# Nanobody substitutions against a DUF2240 family protein

The target is a DUF2240 family protein from Thermoplasmata, possibly a single domain of it: MNELKTLVAFVFQRSGKEKMKEKDFYMLLSFELGWLTPGEGLKVIEKAIEENLMERENGELRPTFDHKSEEIPLGFTFNREMLGEMEGDLFTRICAKIVNDGGTGEKKVRGEIQRMAERLHVYPEVAALVVARKNNIDIGEFMDEAKRFVEES

The starting binder is a nanobody, numbered sequentially along its chain: QVQLVESGGGSAQPGGSLRLSCAVSGSDSILIGMGWFRQAPGKQRELVARIRSLGNSINYADSVKGRFTISRDNGWNTVYLQSNSLKPEDSAVYYCNVMVIDLDLLRRVDYWGQGTQVTVSS

Modelled complex:
């Protein structure tokens, strides 16, 4: 499940609107819900536009998909750690997912990845996927990008 | 399910050349290397040449250095072996090899082609 797509759908379902001002979007996430700072909310907007989940038109935002049909998990929230998982290079994003989903500290995870990369003689990005799978973490979202990474490196 | 199809084998005179090709398909796995091995009758299979993804490094057996050149396309879909200055000692079945990371077994796994015969006249 793409958490960013779910977040966009959540905001518009909650508001009941088909479009809203950028200010209303990030103020909802920050002051009304308390999930993010206003600056973090602005990053969500830019990322959602980059991912083609929203369009900006004259300072207003609208979803590009059928947001009303999107299923919102019970207890859904969105925080700065989830935002951080969407930013950065492939290695950083895989590492963050292992930390977030596995409950293990970043230093320990990075150490395990380094040892795996040495053992298998692969890029750290590939080793990170192996470590994620070893910890039963879903890596499907990274597979196409990882293949491209190896091909282009 | 990785599938490998070799081509380009055949007969050559001493000093001649052959170009081997191997098409790689069906890979949902992350490829980390490609190469060529060979096996002459009564001998063990031996490395001829290998390209690894890490550092794009290339290794050759001492017996072929300066005579053979391994290469690949940009997409890792085909690996080639340009075999020049062929000697009778190069006669063998040549096998394409692909190394992948198996994310269920958490290890490297090798795949092999059917092999293609190279025969250099004495």

Every structure and every statement about binding here comes from computation, not from experiment.

## CDR2 and the neighbouring loops

Problem: The reference, meaning the best design so far, is initially the starting nanobody. What happens when it takes R52T in CDR2 and I101V in CDR3?

Solution: Predicted binding is essentially unchanged, and the reference stays. Threonine gives up the arginine's contact with target H121, while valine keeps target V126 but no longer reaches L120 or V122. These lost contacts seem to contribute little.

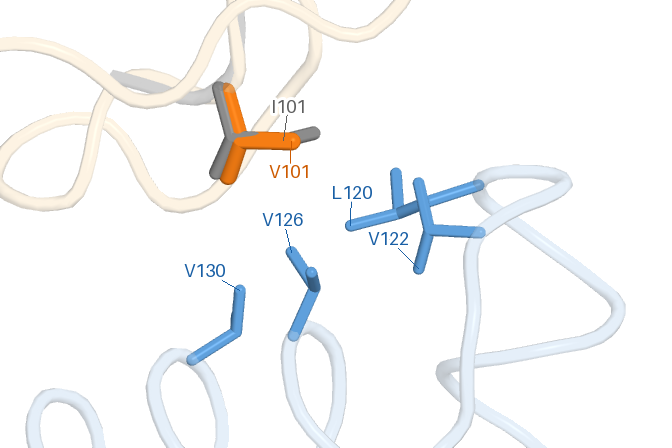
Binder I101V beside target L120, V122, V126 and V130, with the old side chain gray, the new one orange and target residues blue. In every panel, a dashed line is a polar contact in that particular model; only those that persist from model to model count as bonds in the text.

Problem: How does a mutant with S53P and L54Y in CDR2 fare?

Solution: The pair is predicted to diminish binding and is dropped. Proline keeps the backbone hydrogen bond to target Y123 and adds V150, and tyrosine covers target H121, V122 and Y123 as leucine does. However, binder G55 loses its bond to Y123, and binder I101 and R108 lose target V126 and L120, respectively. A rigid residue beside a bulky one may shift the binder's seating.

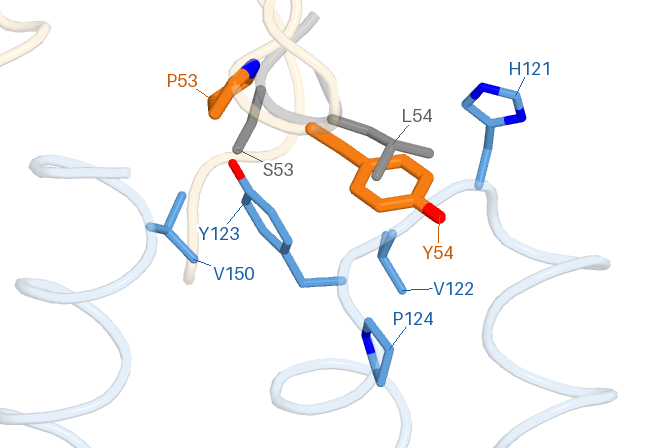
Binder S53P and L54Y near target H121, V122, Y123 and V150.

Problem: What follows from D28G and L31G in CDR1, G55I in CDR2 and D104Y in CDR3?

Solution: Predicted binding is much weaker, so none is kept. Binder positions 28 and 55 lose their backbone hydrogen bonds to target K147 and Y123, while position 31 still only grazes target V150. Uncharged tyrosine cannot replace the aspartate's salt bridge to target R133, and binder L103 also stops resting against that arginine. The polar losses plausibly add up, though their shares are unknown.

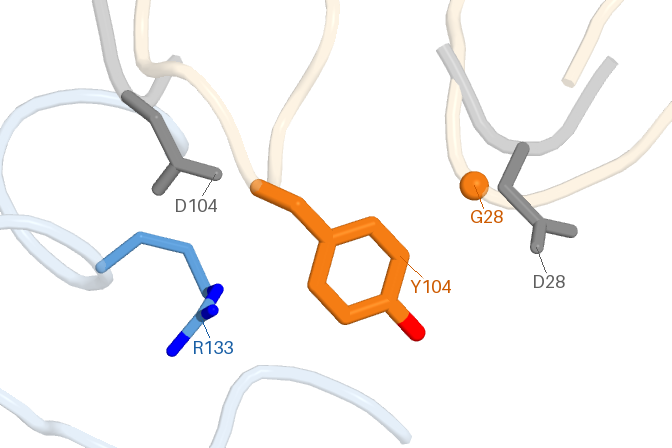
Binder D28G and D104Y with target R133, the old binder overlaid on the new pose.

Problem: What if CDR2 carries the aliphatic pair S53L and L54V?

Solution: The mutant is set aside, with weaker predicted binding. Leucine at 53 keeps the backbone bond to target Y123 and reaches V150 and E151, and the binder's framework W76 gains a hydrogen bond to the backbone of E151. But the shorter valine at 54 loses target V122, which may outweigh those additions.

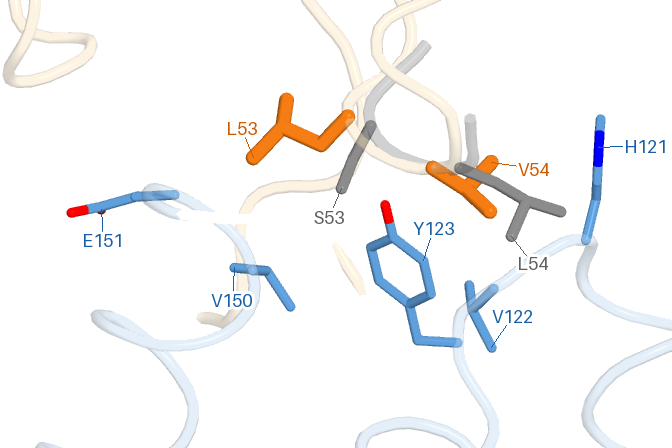
Binder S53L and L54V beside target H121, V122, Y123, V150 and E151.

## The helical surface and the adjoining loops

Problem: What do L103W and L105E do in CDR3?

Solution: They are predicted to boost binding, and this mutant becomes the reference. Tryptophan keeps the leucine's contacts with target L129, V130 and M143 and its backbone bond to R133, while trading side-chain contact with R133 for I139. Binder I30 gains target A146, though binder I101 loses target L120, V122 and V126. Position 105 stays clear of the target, so a large ring filling this hydrophobic patch is the likelier cause, although the two substitutions are not separated.

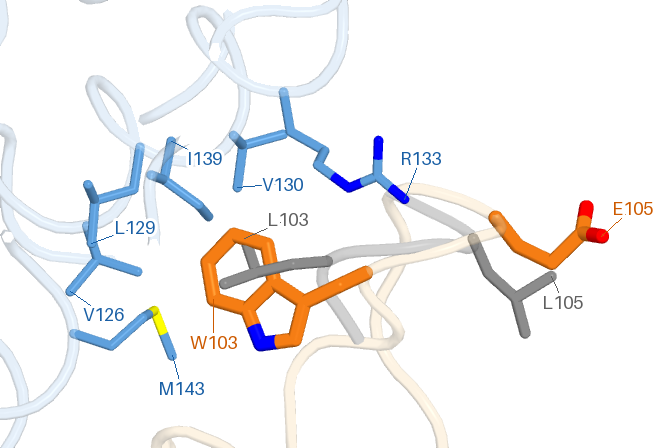
Binder L103W and L105E with target L129, V130, R133, I139 and M143.

Problem: What comes of pairing the reversal W103L with R108N, also in CDR3?

Solution: Predicted binding weakens, and the reference stands. Leucine lies against target R133 but loses the backbone bond to it and the contact with I139. Binder I101 regains target V122 and V126 as binder I30 loses V126 and A146. Asparagine stays against target L120 and adds a hydrogen bond to its backbone, apparently too little to compensate.

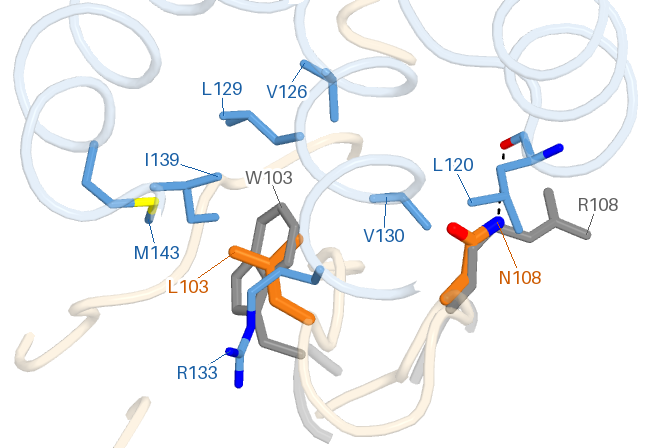
Binder W103L and R108N near target L120, L129, V130, R133, I139 and M143.

Problem: How does the reference respond to S29D in CDR1, L54D and N56D in CDR2, and R107K in CDR3?

Solution: This set is predicted to diminish binding and is not retained. Binder D54 keeps target H121 and V122 but leaves Y123, forming a salt bridge with target K23 and a backbone bond to Y26. Binder S53 loses its bond to Y123, and position 56 loses its bond to the backbone of target S153. Positions 29 and 107 have little contact before or after. The added charges may draw CDR2 toward a less favorable site.

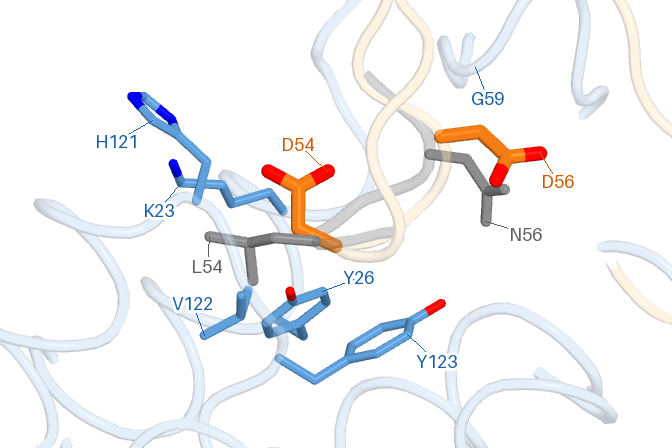
Binder L54D and N56D with target K23, Y26, G59, H121, V122 and Y123, the old binder overlaid on the new pose.

Problem: What is the effect of S53R in CDR2 together with W103L in CDR3?

Solution: Predicted binding falls sharply, and the mutant is discarded. In the reference, binder S53 bonds through its backbone to target Y123 and W103 covers the hydrophobic patch. The mutant's position on the target is too uncertain for its contacts to explain the result.

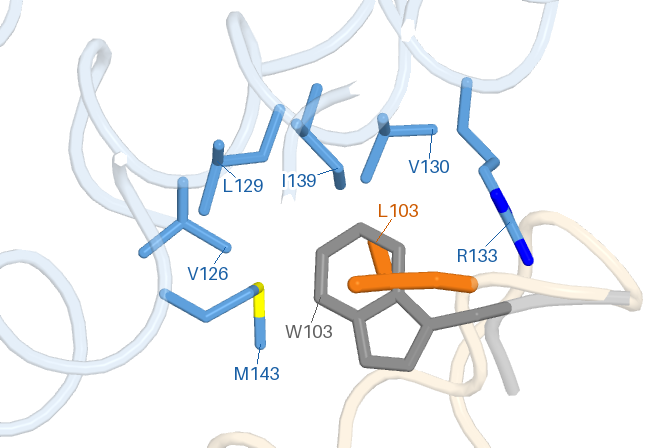
Binder W103L with target V126, L129, V130, R133, I139 and M143.

Problem: And if W103L is instead accompanied by L54I in CDR2?

Solution: The combination is predicted to diminish binding greatly, so the reference remains. Isoleucine retains target H121, V122 and Y123. Leucine at 103 keeps the backbone bond to target R133 but misses I139, while binder I30 loses target A146 and binder I101 regains V122 and V126. These modest shifts do not explain so large a drop.

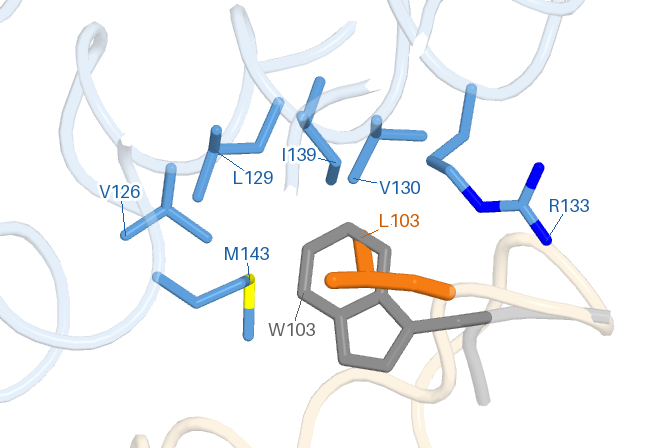
Binder W103L among target L129, V130, R133, I139 and M143.

## The sides of CDR3 and the rim of the site

Problem: What results from L31V in CDR1 and R107E in CDR3?

Solution: Predicted binding is stronger, and both substitutions enter the reference. Valine, like leucine, only brushes target V150. Arginine at 107 scarcely meets target L120, whereas glutamate forms a salt bridge with target R119. Placing a negative charge near that arginine is a plausible source of the gain, though it is not tested alone.

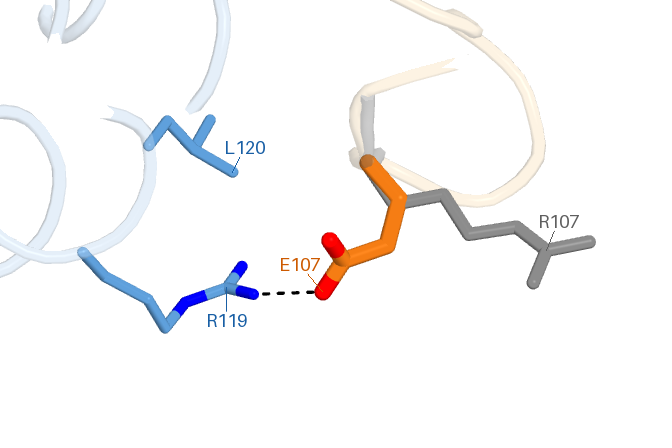
Binder R107E beside target R119 and L120.

Problem: Do I101L and L106M, which both keep CDR3 hydrophobic, make a difference?

Solution: They are predicted to diminish binding and are left behind. Position 101 moves from target V126 to V130. Methionine keeps the backbone bond to target R119 and contact with V130 and K134, but loses R133, and binder W103 loses its backbone bond to R133. A later reference manages without these R133 contacts, so they are at most a partial explanation.

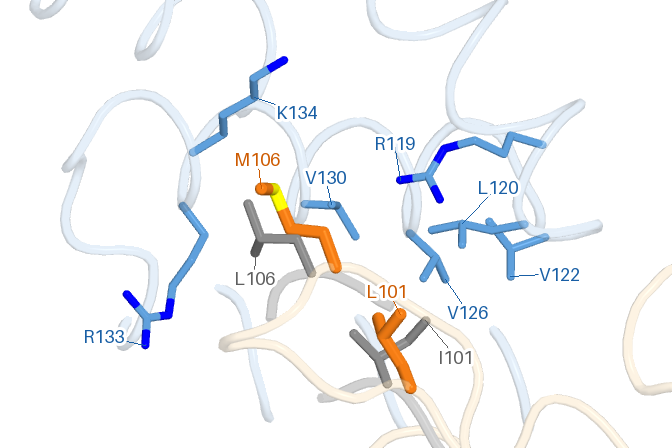
Binder I101L and L106M near target R119, V126, V130, R133 and K134.

Problem: What about introducing lysines, S29K in CDR1 and G55K in CDR2?

Solution: Weaker binding is predicted, and neither is adopted. Position 29 still just skims target K147, and position 55 keeps its backbone bond to target Y123, so the contacts offer no explanation. Repulsion near K147 or lost glycine flexibility is possible.

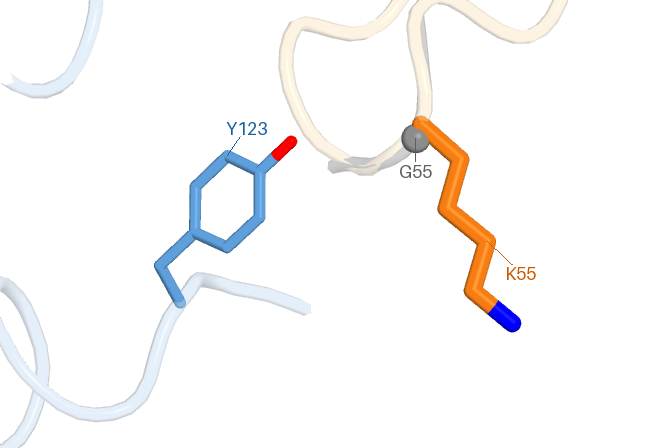
Binder G55K beside target Y123.

Problem: How do L54I and W103L behave now that the reference contains V31 and E107?

Solution: Predicted binding is again far weaker, and the reference holds. Isoleucine preserves the contacts at 54, but leucine at 103 loses target I139 and the backbone bond to R133. Binder N56 also loses its bond to target S153, while binder R52 and I101 gain target H121 and V122, respectively. Every reversal of W103 fares worse, which points to the ring's value, although each includes another substitution.

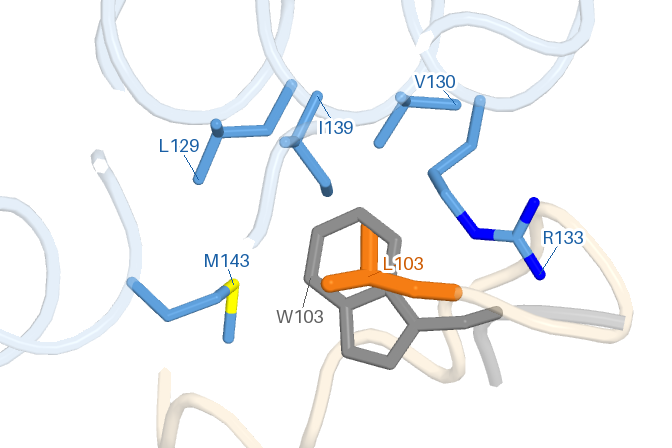
Binder W103L against target L129, V130, R133, I139 and M143.

## Contacts around target R119, H121 and R133

Problem: What happens with G33A in CDR1, I58T in CDR2, and L106W and R108S in CDR3?

Solution: Together they are predicted to boost binding, and they define the new reference. Binder positions 33 and 58 make no lasting contact either way. Tryptophan keeps the backbone bond to target R119 and contact with K134 but leaves V130 and R133, and serine largely withdraws from target L120. Binder I101 gains target V130, yet binder I30 loses V150, and binder S53 and W103 lose their backbone bonds. The contacts do not account for the gain, and no single substitution can be credited.

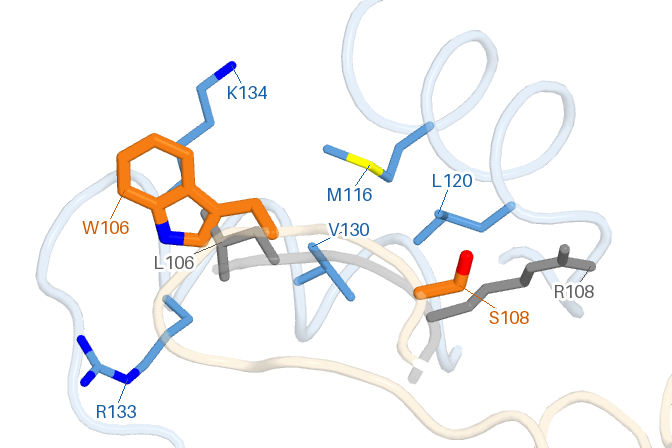
Binder L106W and R108S with target M116, L120, V130, R133 and K134.

Problem: How does CDR3 respond to I101L combined with D104Y?

Solution: Predicted binding is much weaker, and the pair is rejected. Leucine touches target V126 and V130 just as isoleucine does, but tyrosine forfeits the salt bridge to target R133 and finds no other partner. Both mutants containing D104Y suffer large drops, suggesting that this charge pair matters, though I101L may contribute here.

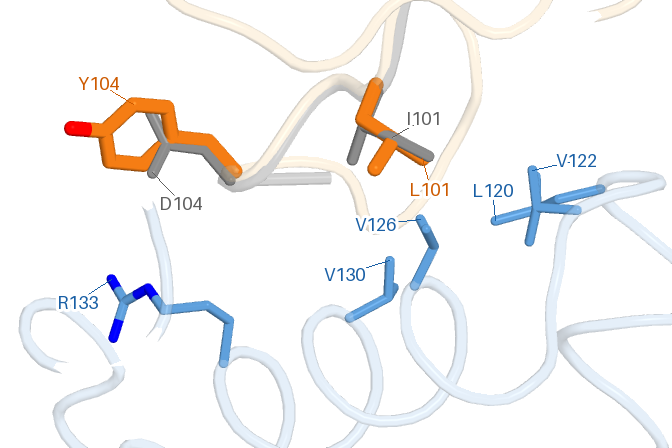
Binder I101L and D104Y near target V126, V130 and R133.

Problem: What do W106Y and E107M change in the same loop?

Solution: Predicted binding stays about level, so the reference is kept. Tyrosine retains the backbone bond to target R119 and contact with K134, and adds V130 and R133. Methionine loses the salt bridge to R119 and only skirts it and L120. Broader packing may offset the lost charge pair, or neither change may matter much.

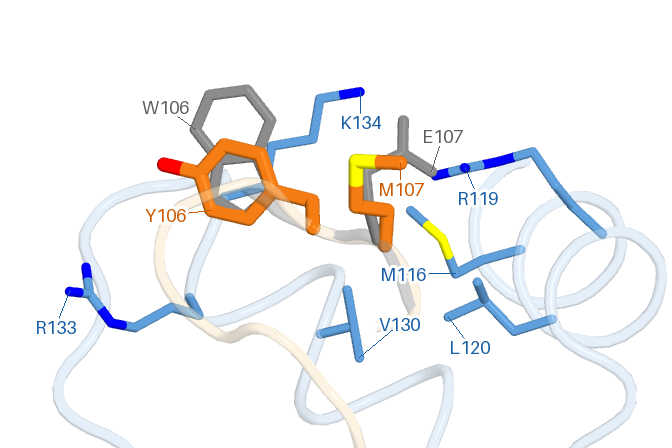
Binder W106Y and E107M beside target R119, L120, V130, R133 and K134.

Problem: What is the outcome of R52I and G55P in CDR2?

Solution: They are predicted to diminish binding and are not carried forward. Isoleucine loses only a faint contact with target H121. Proline, which has no backbone amide hydrogen and restricts the loop's shape, loses the glycine's bond to target Y123, although binder S53 regains its own. Since the earlier mutant with R52T holds level, proline is the likelier culprit.

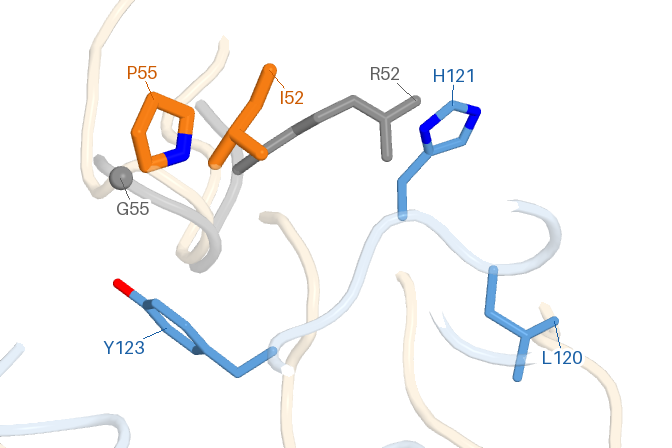
Binder R52I and G55P near target L120, H121 and Y123.

## The interface as a whole

The best design carries L31V, G33A, I58T, L103W, L105E, L106W, R107E and R108S. Its predicted binding is much stronger than the starting nanobody's, and its interface is modelled with confidence.

Its sequence is: QVQLVESGGGSAQPGGSLRLSCAVSGSDSIVIAMGWFRQAPGKQRELVARIRSLGNSTNYADSVKGRFTISRDNGWNTVYLQSNSLKPEDSAVYYCNVMVIDWDEWESVDYWGQGTQVTVSS

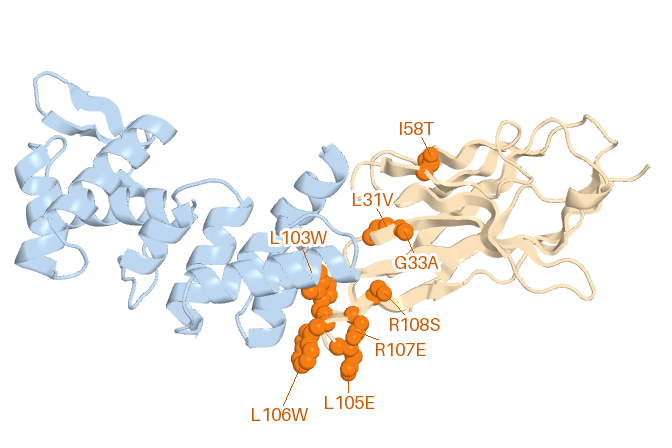
The whole final complex, with the target pale blue, the binder pale orange and side chains that differ from the start as orange spheres.

The predictions favor a hydrophobic centre with acidic residues alongside. Tryptophan at binder position 103 spans target L129, V130, R133, I139 and M143, supported by isoleucines at 30, 32 and 101 against the neighbouring nonpolar surface. Aspartate at 104 pairs with target R133. Glutamate at 107 pairs with target R119, although it appears replaceable when 106 is tyrosine. Either tryptophan or tyrosine seems acceptable at 106, beside target K134.

In CDR2, the predictions favor leucine at 54 against target H121 to Y123, glycine at 55 bonding to Y123, and asparagine at 56 bonding to S153. Binder D28 and W76 complete the rim at target K147 and E151.

Because the substitutions come in groups, the cautions apply to combinations. The predictions disfavor mutants that return 103 to leucine, put tyrosine at 104 or leucine at 101, or replace the binder's S53, L54 or G55.